# An antibody Fv against the acetyltransferase YitI

The binder covers a patch of YitI, a bacterial GNAT-family acetyltransferase, where a leucine-rich helix leads into a short loop and a second helical stretch. A lysine and a glutamate from further along the chain also lie within the site.

Target sequence: MIKEITAQETLLVRNLVLRPGKLVETCSFDGDNLEQTKHFGYYEGKKIVGIVSVYKNKNSTFKSPNQYQVRGMAILEEFQEKGFGKLLMKHCKDYLISNQASLIWFNAREAAVPFYEKLGYTKNGLPFAIANVGIHFLMFKNL

Starting design: VH: QVQLVQSGAEVKKPGASVKVSCKAFGYTFTDYYIHWVRQAPGQGLEWVGWINADNGETNYAQKFQGRVTMTRDTSISTAYMELSRLRSDDTAVYYCARNGDIPIGFAIWGQGTMVTVSS VL: DIQMTQSPSSVSASVGDRVTIACRASESILGFVNWYQQRPGKAPQLLIYAADYLESGVPSRFSGSGSGTDFTLTINSLQPEDFATYYCQQNYYSPKTFGGGTKLEIK

Modelled complex:
């Protein structure tokens, strides 16, 4: 169901959902291959249908010493609204707790904020725009 | 309507160069890459390379390194492929192509440009 | 470079038949395979992307499957307009290589 996957194994879902119409070469994120970075895939049969990645990255907004950033949460369109995003986020949280993380943070698209709020994540501060991507909120959870 | 419109057929002698144009319509030209694909008569499809329309970065198949140059002019939404030191086996239809908005395959193709190289 | 080995090189079939075309990559390309149809004198048209997604406007009798190195295009209940040449393509590494093509002819 949910398994640790390689950075390469995230690329198809990233390409289809987050970078539609772009080259696969643009779908890698900085830090994908660092030892402390982990990638998780939600499997339906042999197919990865949802992904998420966690990075050991500090956001200066927070004072906590062991911060992790979530990036690249994506579910294939035909598998959305089935609770898979919730399961992936729970898996990330449980993994990070077991690795003594003190805080999860991420930049959420405005439309996704209600989803993350239902999971117990909190907005921090005012919305901001990311060029060519749209309105985002910094969101976090103390662990 | 999204489309790619290519320049007309060319007849060249061996050793010459050819420059094929590909004009984009109906979308923001700099948001996508343009790929070039050729097809010799009665043969299959062969990828030549791509150009990033935004910054001009290119990537060429090794077979064409040193003979192909891809450029673009963002002011007229046009990509170009120039092939030098032409040989008879460069005779082919040359296509430009772009990915679709969702699909990662080449959803948008130009009509093709026939380049004939004969002595 | 990733080689895409397509088989068969040609197929003779009748309207109403089911046809399967295979494509094998020389190394794993995950699901980064596209399929194109090309009618004589025309530019290729995208049929399938990402191994098994149907391009908009493509009839449901076309389907794709596979992952890793082995991929298949299936055409159920052939129609007269399906007699064409079919190409697979990997889009994982540059160069974005094509298979050698499969010519589908009316029997």

All structures and binding effects described here come from computation, and none has been measured. Binder residues carry H: for the heavy chain or L: for the light chain, while target residues have no prefix. Numbering is sequential along each chain.

## CDR-H3 and the target loop

What happens to affinity for YitI when N to R at position H:99 is introduced? Predicted affinity falls sharply, and the starting design stays. H:N99 lies at the fringe of G21 and K22, whereas the arginine variant cannot be placed reliably on the target. A long, charged side chain may not fit here, but there are no dependable contacts to confirm that.

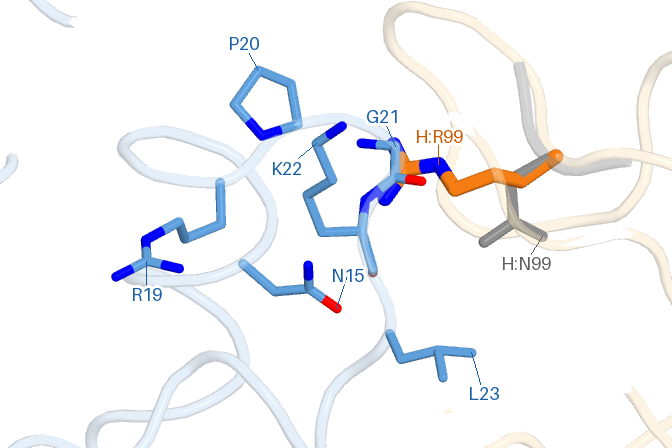
N to R at position H:99, laid onto the earlier pose near N15 and R19 through L23, with the old side chain gray, the new one orange and target residues blue. The close-ups each come from a single predicted structure, whose polar contacts are dashed; a bond that most other predictions lack is treated as absent in the text.

How would binding shift if the binder took on P to N at position H:103? It is predicted to strengthen, and the change is kept. Both residues only graze G21. Nearby, H:I104 settles against G21 and K22, while hydrogen bonds from H:D31 to K22, H:D101 to G21 and L:S94 to E25 disappear. Removing proline's backbone constraint may let CDR-H3 pack more comfortably.

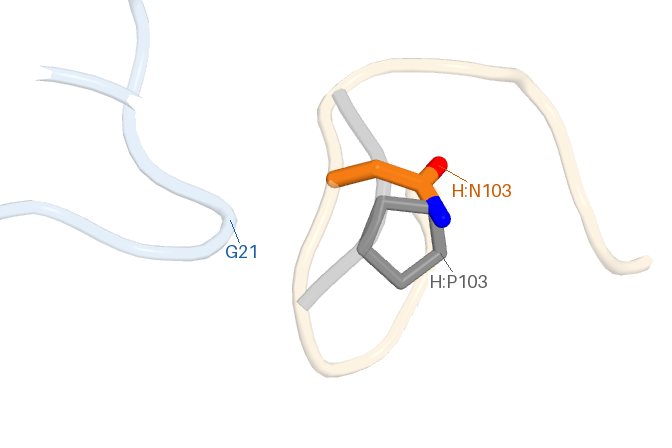
P to N at position H:103, beside G21.

Relative to the best design so far, would I to K at position H:102 be expected to raise or lower binding? Raise it, most likely, so the lysine is carried forward. Isoleucine brushes L16, P20 and G21, and lysine brushes only the latter two. No new bond explains the gain, though a charged side chain may suit a position with so little packing.

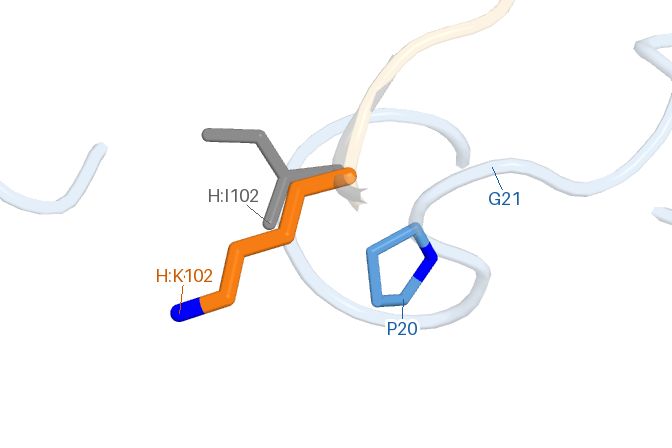
I to K at position H:102, beside P20 and G21.

## Around L23 and E25

Is the variant with Y to L at position H:33 a stronger binder than the best design so far? No, it is predicted to be equivalent, and tyrosine stays. Both side chains rest against L23 from CDR-H1, which suggests that this hydrophobic contact does not require an aromatic ring.

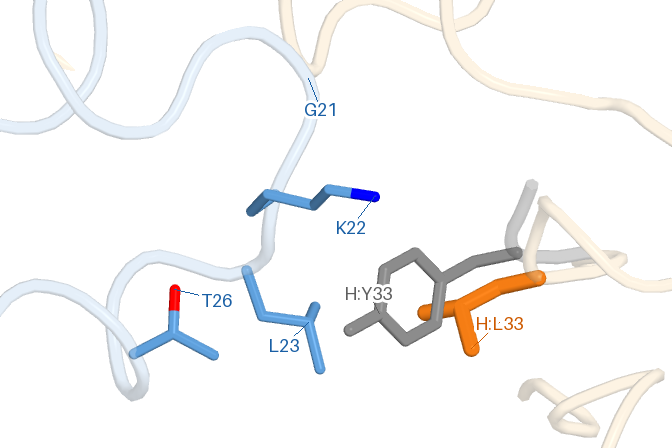
Y to L at position H:33, with G21, K22, L23 and T26.

What happens to affinity when S to Q at position L:94 is introduced? Computed affinity holds steady, and serine stays. In CDR-L3, serine scarcely reaches E25, while the longer glutamine forms a hydrogen bond with it. That bond may do little more than replace the ones both partners would make with water.

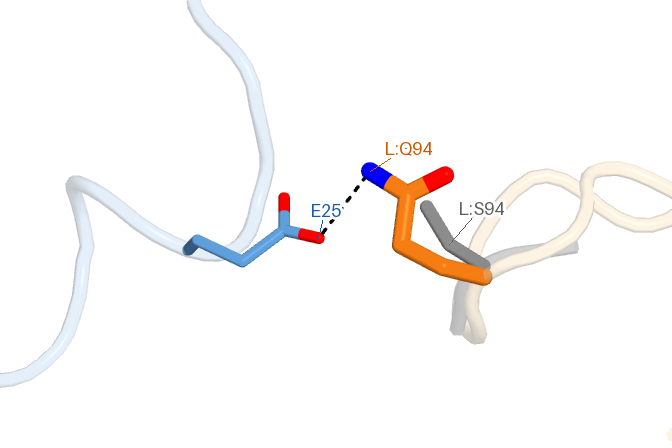
S to Q at position L:94, beside E25.

How would binding shift with Y to F at position H:33? It is predicted to weaken, so the change is dropped. Phenylalanine lies against L23 just as tyrosine does. The missing hydroxyl is a tempting explanation, but leucine also lacks it and is tolerated, so the contacts leave this result unexplained.

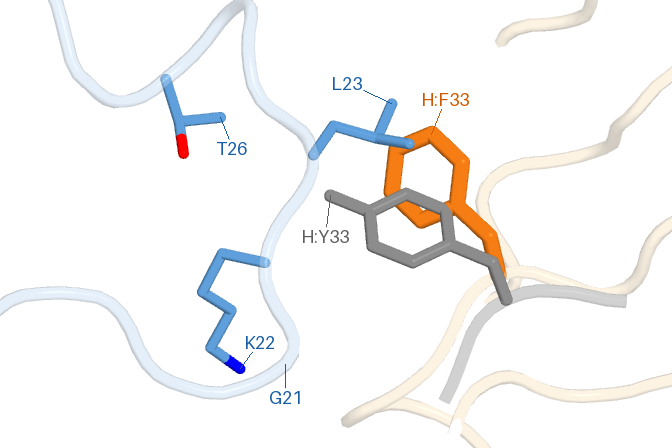
Y to F at position H:33, with G21, K22, L23 and T26.

## CDR-L2 beside L16 and E78

Would Y to M at position L:53 be expected to raise or lower binding against the best design so far? Lower it, most likely, and tyrosine is retained. Its ring covers L16 and E78, and it hydrogen-bonds to E78. Methionine only skims these residues, K47 and L76. L:A50 gains contact with L12, but that apparently cannot replace the combination of a broad ring and a polar tip.

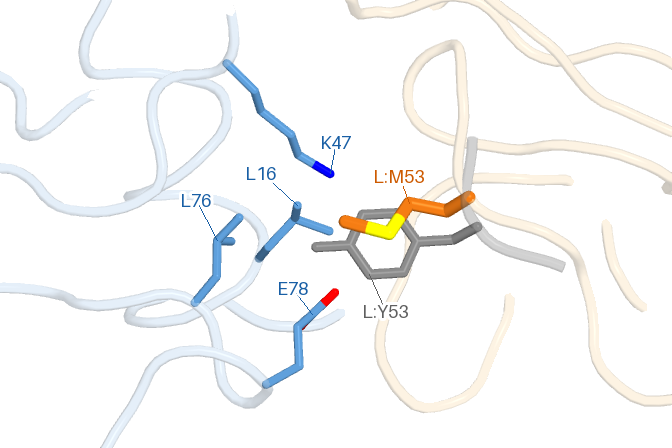
Y to M at position L:53, among L16, K47, L76 and E78.

## The side chains surrounding G21 to E25

Is the variant with K to F at position L:96 a stronger binder than the best design so far? Yes, it is modelled as stronger, and this change joins H:N103 and H:K102. The CDR-L3 residue gives up a salt bridge with E25 to pack against L23, and L:L30 gains contact with L11. Burying a hydrophobic leucine is plausibly worth more here than pairing two charges that water can also satisfy.

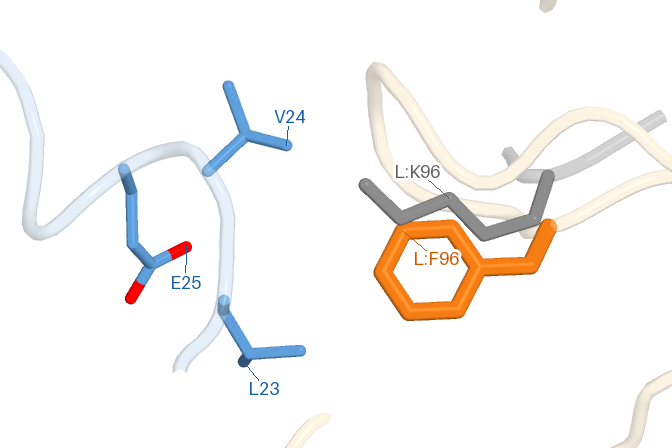
K to F at position L:96, with L23, V24 and E25.

What happens to affinity when W to D at position H:50 is introduced? Predicted affinity falls, and tryptophan stays in CDR-H2. Its large ring lies against L23, which aspartate hardly reaches. H:Y33 gains a hydrogen bond to the L23 backbone, while L:L30 loses its packing against L11. A small, charged group is probably a poor cover for the leucine side chain.

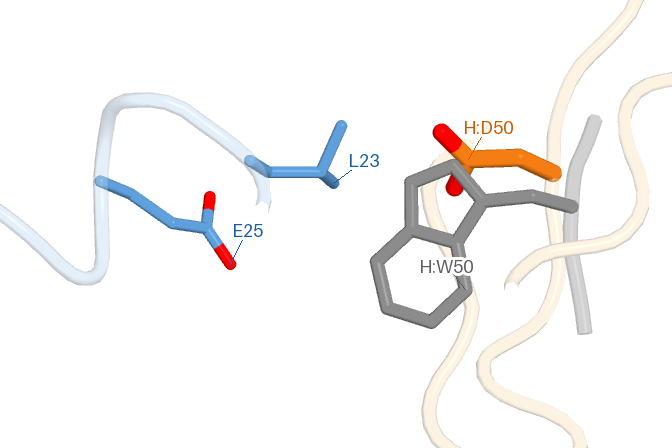
W to D at position H:50, near L23 and E25.

How would binding shift if the binder took on I to G at position H:104? It is not expected to shift, and isoleucine remains. This CDR-H3 side chain presses against G21 and K22, whereas glycine keeps only a marginal contact with G21. That packing appears dispensable, which casts doubt on it as the source of the earlier gain at H:103.

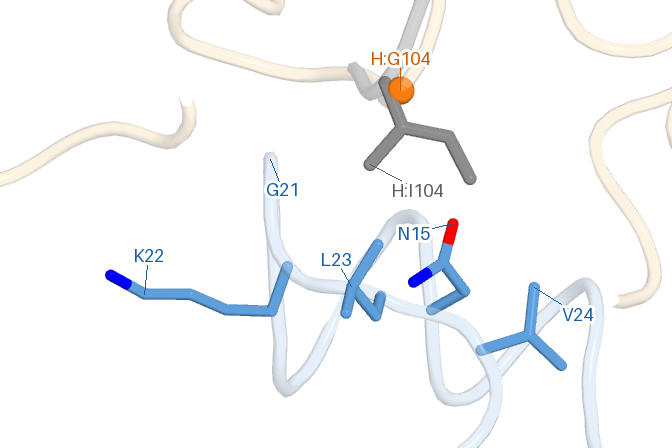
I to G at position H:104, with N15 and G21 through V24.

## CDR-L1 and CDR-H1 across the helix and loop

Relative to the best design so far, would F to M at position L:32 be expected to raise or lower binding? Lower it, most likely by a wide margin, so phenylalanine stays. Its ring spans L11, L12, N15 and V24, while methionine holds only L12 and V24. L:L30 also moves from L11 to E9, and L:Y49 loses its contact with L16. A flexible, narrow side chain seems unable to bridge the two helical stretches as fully as the ring does.

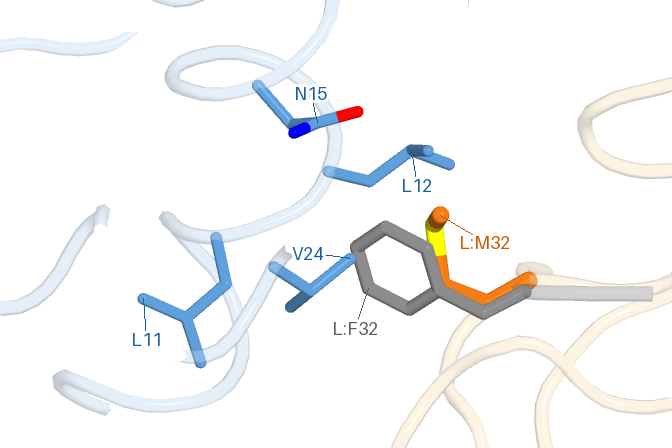
F to M at position L:32, among L11, L12, N15 and V24.

Is the variant with Y to N at position H:33 a stronger binder than the best design so far? No, it is predicted to be weaker and is set aside. At this step tyrosine lies against both K22 and L23, while asparagine makes only glancing contact with L23. Lost packing may explain why asparagine fares worse than leucine, although phenylalanine shows that touching L23 is not enough.

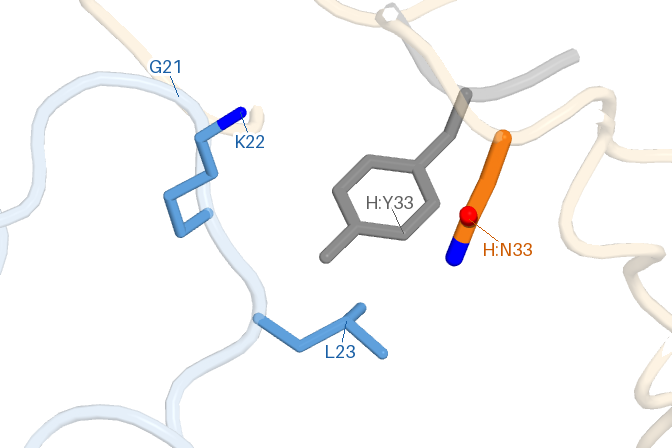
Y to N at position H:33, with G21, K22 and L23.

## CDR-L2 between K47 and the helix

What happens to affinity when D to E at position L:52 is introduced? Modelled affinity holds steady, and aspartate stays. Either acid forms a salt bridge with K47, whose flexible side chain can presumably accommodate the extra length. An added hydrogen bond from L:Y53 to K47 brings no evident benefit.

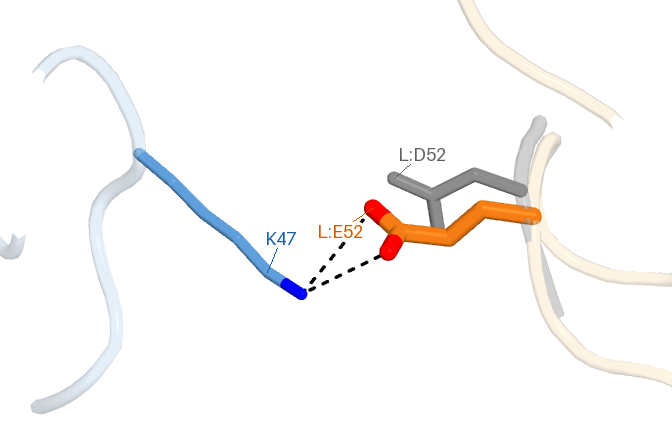
D to E at position L:52, beside K47.

How would binding shift with A to W at position L:50? It is predicted to weaken greatly, so alanine is retained. Alanine sits against L16. Tryptophan keeps that contact, reaches L12 and hydrogen-bonds to N15, while the neighbouring framework residue L:Y49 loses its hold on L16. Despite the added contacts, the bulky ring may crowd a place where the light chain comes close to the helix.

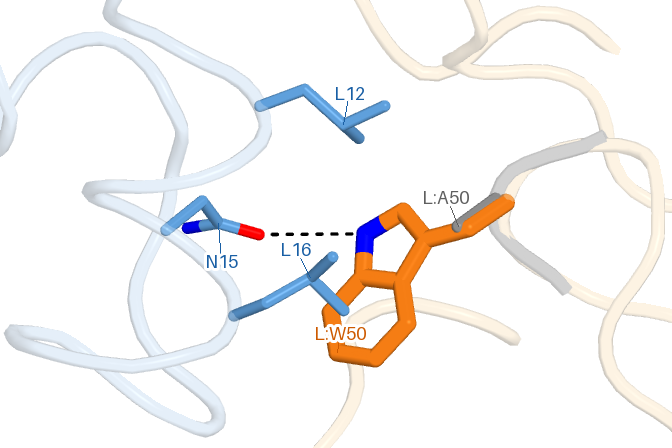
A to W at position L:50, with L12, N15 and L16.

## CDR-H3 beside P20 and G21

Would N to Q at position H:103 be expected to raise or lower binding against the best design so far? Neither, as predicted binding is about the same, and asparagine stays. Both amides merely brush G21, consistent with the idea that leaving proline behind matters more than side-chain length. L:Y49 loses its L16 contact here too, so that loss alone is unlikely to explain the large drops at L:32 and L:50.

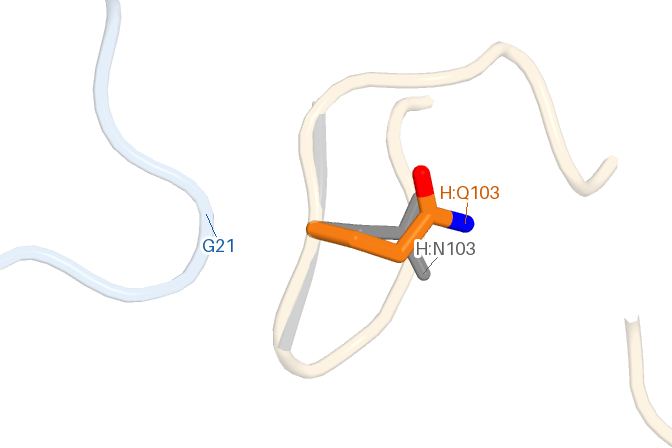
N to Q at position H:103, beside G21.

Is the variant with K to M at position H:102 a stronger binder than the best design so far? No, it is computed to be weaker, and lysine remains. Methionine packs against P20, whereas lysine only skirts L16, P20 and G21. Since lysine outranks both isoleucine and methionine, charge or polarity seems to count for more here than hydrophobic contact.

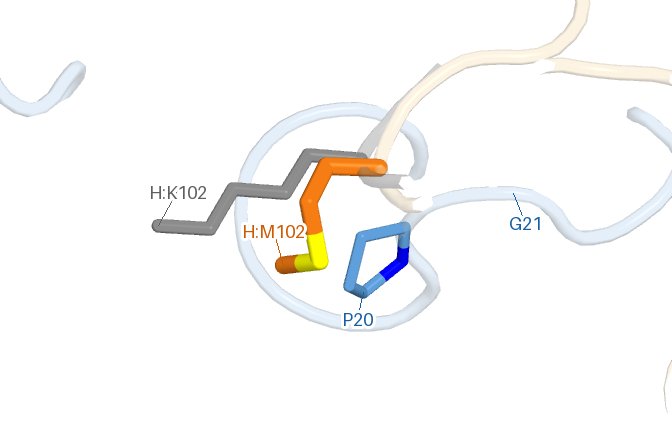
K to M at position H:102, beside P20 and G21.

## CDR-L1 beside L12

What happens to affinity when G to R at position L:31 is introduced? Predicted affinity falls, and glycine stays. Neither residue does more than graze L12, but the binder shifts on the target. H:D31 gains a backbone hydrogen bond to K22, H:Y32 meets G21, and H:K102 forms a salt bridge with E77. Meanwhile, H:N99 loses a hydrogen bond to the G21 backbone, and H:I104 no longer packs against G21 and K22. Making room for arginine may force a less favorable fit overall.

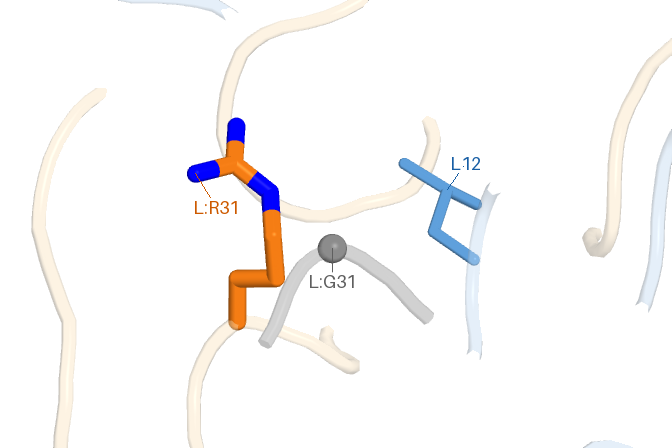
G to R at position L:31, beside L12.

## The whole interface

The best design overall combines P to N at position H:103, I to K at position H:102 and K to F at position L:96. It is predicted to bind far better than the start, and its interface is modelled with confidence.

Final design: VH: QVQLVQSGAEVKKPGASVKVSCKAFGYTFTDYYIHWVRQAPGQGLEWVGWINADNGETNYAQKFQGRVTMTRDTSISTAYMELSRLRSDDTAVYYCARNGDKNIGFAIWGQGTMVTVSS VL: DIQMTQSPSSVSASVGDRVTIACRASESILGFVNWYQQRPGKAPQLLIYAADYLESGVPSRFSGSGSGTDFTLTINSLQPEDFATYYCQQNYYSPFTFGGGTKLEIK

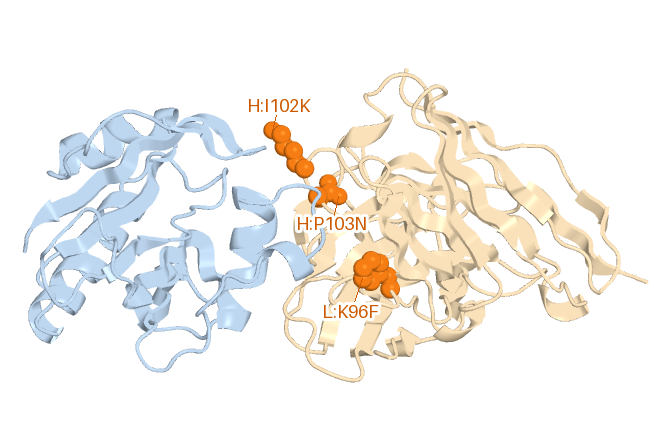
The whole final complex, with the target pale blue, the binder pale orange and the side chains that differ from the start as orange spheres.

Along the target's helical surface, the predictions favor an aromatic ring at L:32 spanning L11, L12, N15 and V24, with small residues at L:31 and L:50. They also favor tyrosine at L:53 against L16 and E78, while either acid at L:52 can pair with K47.

Around L23, they favor large hydrophobic rings, namely tryptophan at H:50 and phenylalanine at L:96, together with tyrosine or leucine at H:33. In CDR-H3 they prefer asparagine at H:99 by the G21 backbone, lysine at H:102 and an amide in place of proline at H:103. Glycine at H:104 and glutamine at L:94 are tolerated without benefit.

The predictions argue most strongly against arginine at H:99, methionine at L:32 and tryptophan at L:50. They also disfavor arginine at L:31, aspartate at H:50, methionine at L:53, phenylalanine or asparagine at H:33, and isoleucine or methionine at H:102. Overall, they favor covering the target's hydrophobic side chains while keeping bulk out of the positions where the fit appears close.